Comparing antibody variants against the TBC1D8B GRAM domain

The target is the GRAM domain of human TBC1 domain family member 8B.

Target sequence: LKFEKCFGLPEKEKLVTYYSCSYWKGRVPCQGWLYLSTNFLSFYSFLLGSEIKLIISWDEVSKLEKTS

Starting antibody Fv, numbered sequentially along each chain: VH: EVQLLESGGGLVQPGGSLRLSCAASGFTFSDSDMSWVRQAPGKGLEWVSSIRPSEDPTYYADSVKGRFTISRDNSKNTLYLQMNSLRAEDTAVYYCARIEYILITPERNDGVWGQGTTVTVSS VL: QAVLTQPASLSASPGASASLTCTLRSGIDVDYKNIYWYQQKPGSPPQYLLRYLNNVFKQQGSGVPSRFSGSKDASANAGILLISGLQSEDEADYYCMIVRNNLYVFGGGTKLTVL

Every verdict on binding here, like every structure, comes from prediction rather than measurement.

The first design makes the light-chain swaps Asp31Gly/Lys33Arg and ranks about level with the starting antibody, which remains the reference, the best design so far. Arg33 keeps the salt bridge that lysine makes to target Asp59, as expected of another positive side chain. Gly31 gives up contact with target Pro10 and only grazes Phe40. The pose shifts, trading some contacts for others.

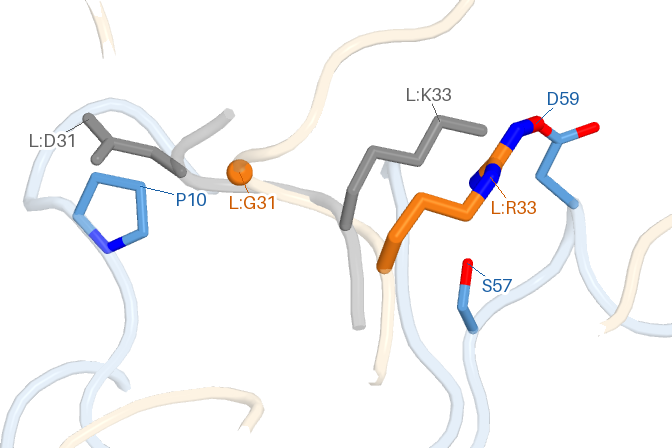
Light-chain Asp31Gly/Lys33Arg, with old side chains in gray, new ones in orange, and target Pro10, Ser57 and Asp59 in blue. Throughout, dashed lines are the polar contacts of just the one model drawn; the description keeps to bonds found in a majority of the models.

With light-chain Tyr32Gly/Leu53Phe, computed binding goes down slightly. Tyr32 in CDR-L1 lies against target Pro10, Lys12, Glu13, Asn39 and Phe40, and glycine loses nearly all of this. Phe53 in CDR-L2 keeps leucine's contacts with target Phe40 and Ile55 and adds Leu9, which may partly offset the missing tyrosine.

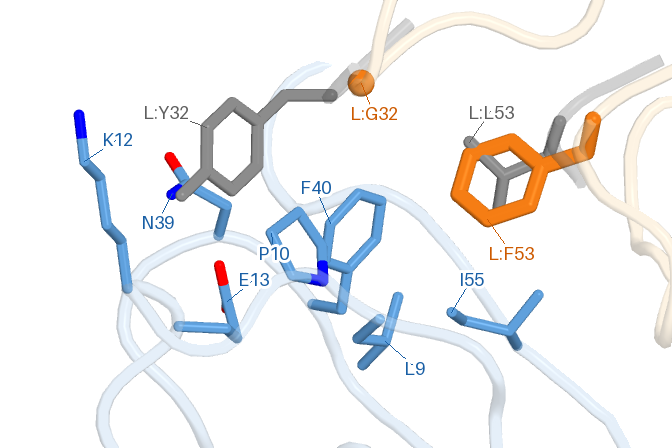
Light-chain Tyr32Gly/Leu53Phe with target Leu9, Pro10, Lys12, Glu13, Asn39, Phe40 and Ile55.

Heavy-chain Leu103Ile with light-chain Val56Thr leaves the ranking essentially unchanged. Heavy-chain residue 103 moves its contact from target Leu54 to Ile56 along the same strand. Light-chain Thr56, similar in shape to valine, still rests on target Phe7. Neither swap is kept.

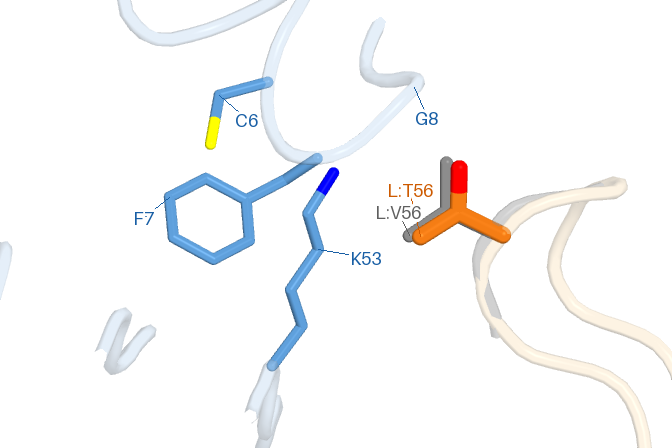
Light-chain Val56Thr beside target Cys6, Phe7, Gly8 and Lys53.

Pairing heavy-chain Pro106Asp with light-chain Asn54Leu is strongly disfavored by the calculation. In the reference, heavy-chain Pro106 has no stable target contact, while light-chain Asn54 hydrogen-bonds to the backbone of target Phe7 and Gly8. Leucine's side chain cannot make those bonds, and removing the proline might loosen CDR-H3. The variant cannot be placed reliably on the target, so both explanations are conjecture.

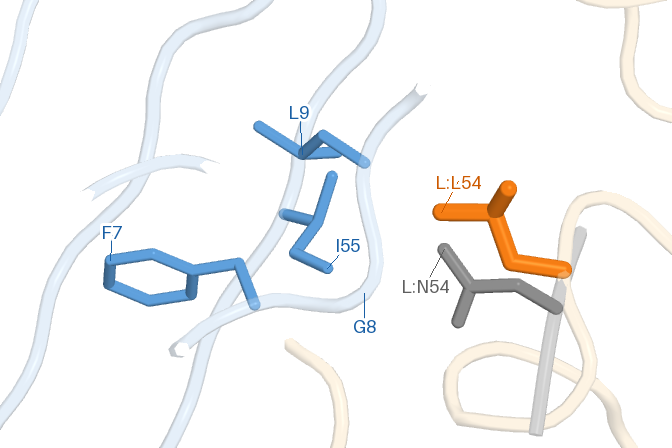
Light-chain Asn54Leu with target Phe7, Gly8, Leu9 and Ile55.

The design combining heavy-chain Ile99Met and light-chain Asp31Gly ranks slightly higher and becomes the reference. Neither residue at heavy-chain position 99 steadily touches the target. Light-chain Gly31 retains only a trace of the contact with target Pro10, and light-chain Asp29 and Tyr32 let go of target Lys12. These contacts do not explain the gain.

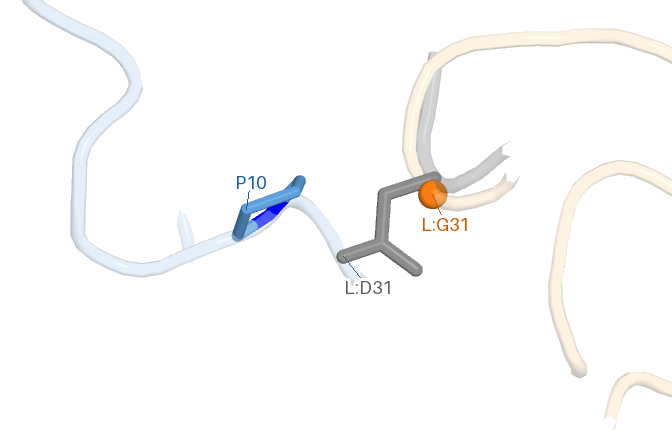
Light-chain Asp31Gly next to target Pro10.

Heavy-chain Thr105Val with light-chain Phe57Lys is computed to be unfavorable. The ring of light-chain Phe57 spans target Phe7, on a helix, and Lys53, Leu54 and Ile55, on a strand, whereas lysine reaches only Ile55. Heavy-chain Val105 picks up target Tyr23, but this may be too little to replace the broad aromatic contact.

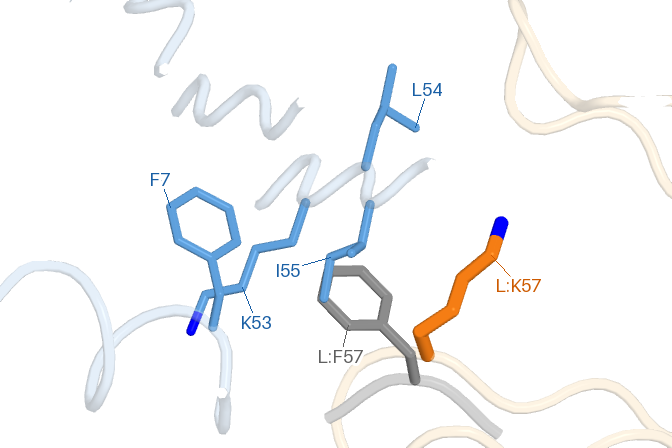
Light-chain Phe57Lys with target Phe7, Lys53, Leu54 and Ile55.

Light-chain Phe57Val/Asn101Tyr sends computed binding down sharply. Val57 also holds only target Ile55, while residue 101 merely brushes target Asp59 before and after. Neither swap at position 57 is tested alone, but their shared losses suggest that the site needs the ring's reach as well as its hydrophobicity.

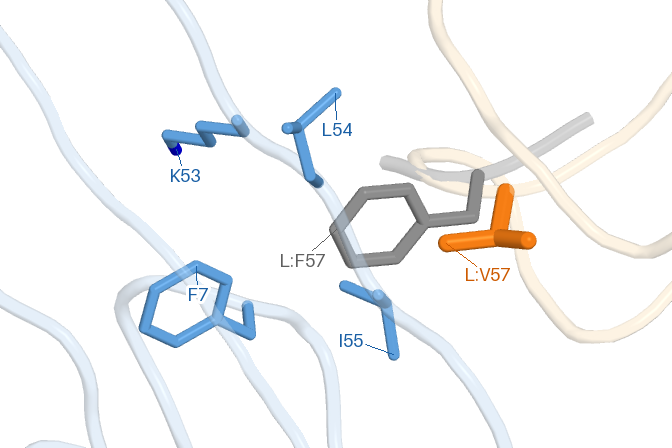
Light-chain Phe57Val with target Phe7, Lys53, Leu54 and Ile55.

With heavy-chain Ser54Asp and light-chain Asn102Trp, computed binding goes up, and both swaps enter the reference. Serine hardly reaches target Lys63, but heavy-chain Asp54 forms a salt bridge with it, despite the like charge of nearby target Glu65. The backbone of heavy-chain Asp56 also bonds to that lysine. Light-chain Trp102 keeps the contact with target Ser62 and the backbone pairing with target Asp59, but loses asparagine's additional bond there. The salt bridge is a plausible source of the gain, though it is not isolated.

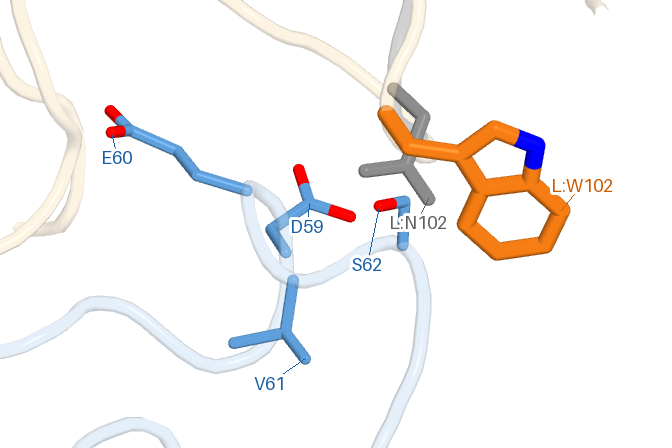
Light-chain Asn102Trp beside target Asp59, Glu60, Val61 and Ser62.

Heavy-chain Leu103Asn with light-chain Trp102Asn is favored by the calculation and becomes the reference. The restored light-chain Asn102 keeps the contacts with target Asp59 and Ser62 and adds a hydrogen bond to the Val61 backbone, a role that suits a small amide. Heavy-chain residue 103 leaves target Ile56 and only skims Ile55. Either swap, or both, may be responsible.

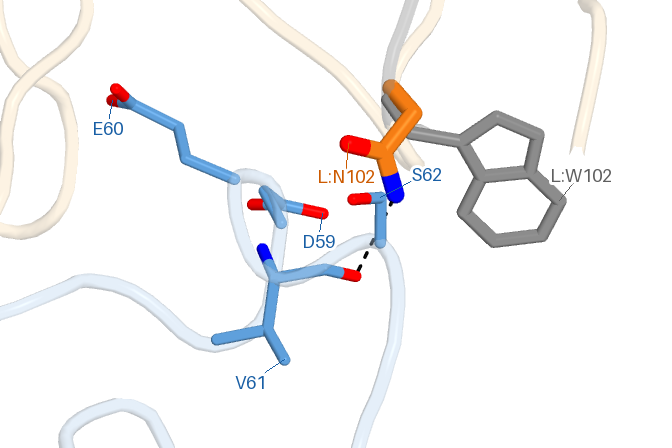
Light-chain Trp102Asn beside target Asp59, Glu60, Val61 and Ser62.

A design carrying heavy-chain Asp54Tyr and light-chain Gly31Val ranks far lower. The uncharged tyrosine loses the salt bridge to target Lys63 and finds no lasting contact, while heavy-chain Arg52 releases target Ser62. Light-chain Val31 does settle against target Pro10. The result fits the idea that the acid helps anchor CDR-H2.

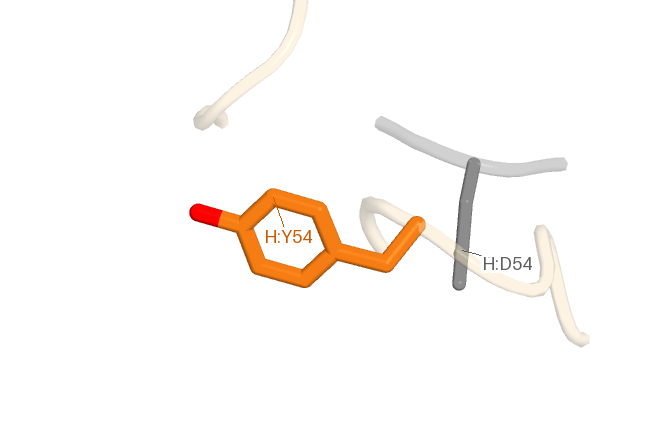
Heavy-chain Asp54Tyr, with the old binder overlaid on the new pose and no target residue near enough to draw.

Computed binding goes down with heavy-chain Arg52Tyr and light-chain Asn102Gly. Tyrosine still lies against target Ser62 and Lys63 and removes a positive charge near that lysine, but its hydrogen bond goes to the serine's backbone instead of its side chain. Glycine keeps the backbone pairing with target Asp59 while losing Val61 and Ser62. Either change could loosen the hold on this target loop.

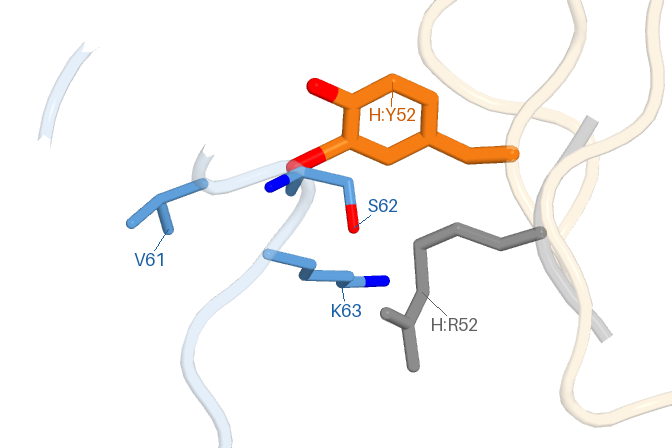
Heavy-chain Arg52Tyr with target Val61, Ser62 and Lys63.

Heavy-chain Tyr101Asp together with light-chain Gly31Trp ranks lower. The tyrosine lightly touches target Glu60, whereas aspartate has no steady partner and may be repelled by this acidic loop. Light-chain Tyr36 also loses its hydrogen bond to target Glu60. For all its bulk, the tryptophan only grazes target Pro10 and Phe40.

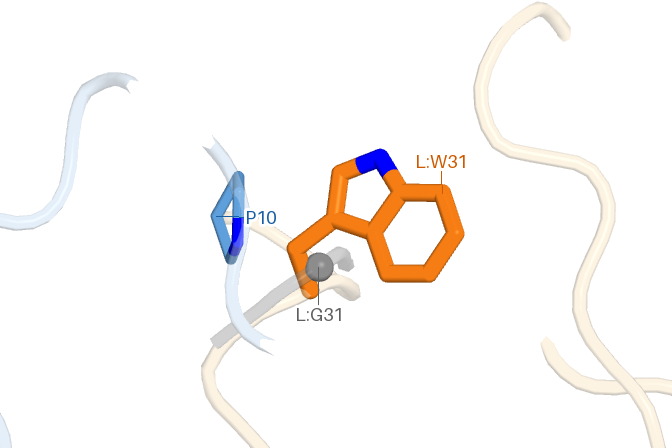
Light-chain Gly31Trp next to target Pro10.

The calculation disfavors light-chain Val56Thr/Asn102Gly. Residue 56 moves from target Phe7 to Lys53, and Gly102 again loses the bond to the target Val61 backbone and the contact with Ser62. Since Val56Thr appears earlier in a neutral pair, the missing asparagine side chain is the likelier cause.

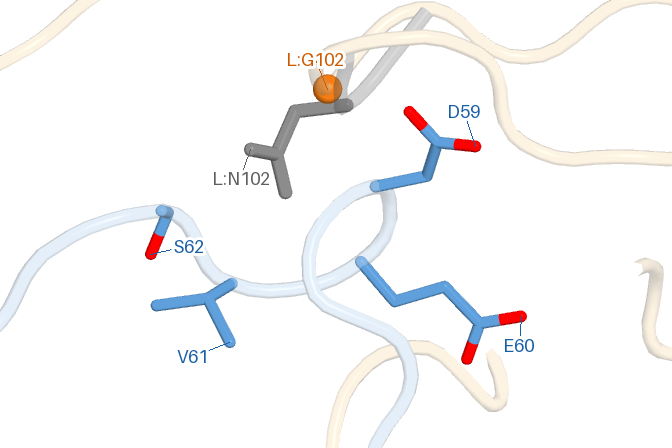
Light-chain Asn102Gly beside target Asp59, Glu60, Val61 and Ser62.

Computed binding holds about steady with heavy-chain Arg52Asn/Tyr59Ser, and the reference stays. Asn52 preserves the hydrogen bond to target Ser62 without placing a positive charge near target Lys63. Both swaps give up packing against the serine, but heavy-chain Asp56 gains a salt bridge to the lysine, which may balance the loss.

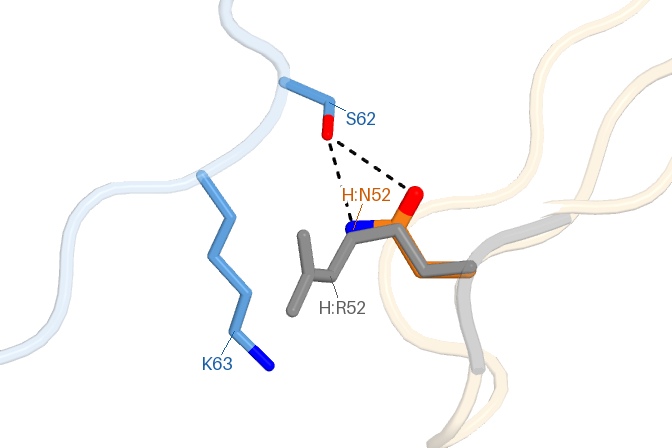
Heavy-chain Arg52Asn with target Ser62 and Lys63.

Heavy-chain Arg52Ser plus light-chain Asn101Lys is computed to be unfavorable. The short serine loses arginine's contacts with target Ser62 and Lys63. Light-chain Lys101 still bonds to target Asp59 through its backbone, but its neighbor Asn102 loses the bond to target Val61. Taken together, the swaps at heavy-chain position 52 suggest that bonding to the target Ser62 side chain matters more than positive charge.

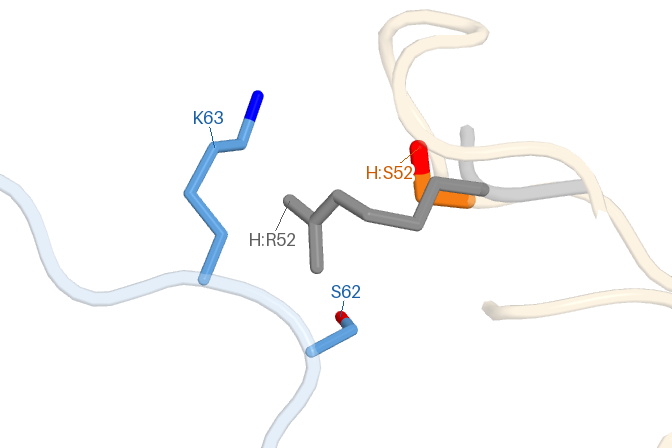
Heavy-chain Arg52Ser with target Ser62 and Lys63.

The best design overall carries heavy-chain Ser54Asp/Ile99Met/Leu103Asn and light-chain Asp31Gly. Its computed binding is far above that of the start, and its interface is predicted with confidence.

Final sequence: VH: EVQLLESGGGLVQPGGSLRLSCAASGFTFSDSDMSWVRQAPGKGLEWVSSIRPDEDPTYYADSVKGRFTISRDNSKNTLYLQMNSLRAEDTAVYYCARMEYINITPERNDGVWGQGTTVTVSS VL: QAVLTQPASLSASPGASASLTCTLRSGIDVGYKNIYWYQQKPGSPPQYLLRYLNNVFKQQGSGVPSRFSGSKDASANAGILLISGLQSEDEADYYCMIVRNNLYVFGGGTKLTVL

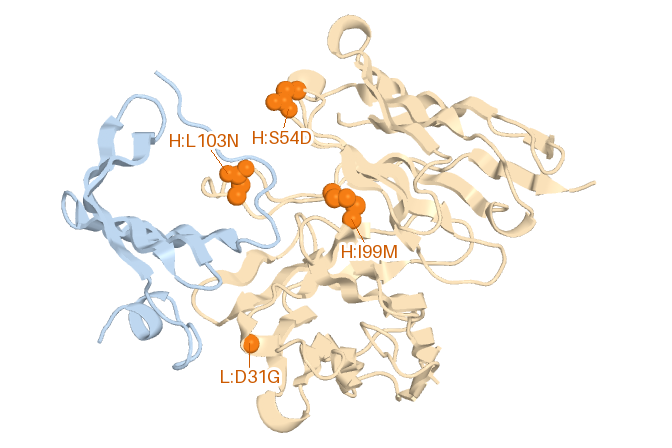
The whole final complex, with the target in pale blue, the binder in pale orange and side chains that differ from the start as orange spheres.

The predictions favor a binder that meets the target loop from Asp59 to Lys63 with complementary charges and hydrogen bonds. On the heavy chain, that means an acid at position 54 for target Lys63, and arginine or asparagine at 52 for target Ser62. On the light chain, it means a positive residue at 33 for target Asp59, hydrogen bonds from Asn34 and Tyr36 to target Glu60, and asparagine at 102 for the loop's backbone.

Elsewhere they favor broad packing by the light chain: an aromatic ring at 57 across target Phe7 and Ile55, a hydrophobic residue at 53 against target Phe40, and tyrosine at 32 over target Pro10 and Phe40. Alongside these, light-chain Asn54 supplies an amide for the backbone of target Phe7 and Gly8.

Because the swaps come in pairs, the cautions are inferences. The predictions argue against removing either light-chain ring, putting leucine at light-chain 54 or glycine at light-chain 102, and they show no benefit from bulk at light-chain 31. On the heavy chain, they favor keeping the acid at 54, avoiding one at 101, and leaving residue 52 able to hydrogen-bond to the side chain of target Ser62.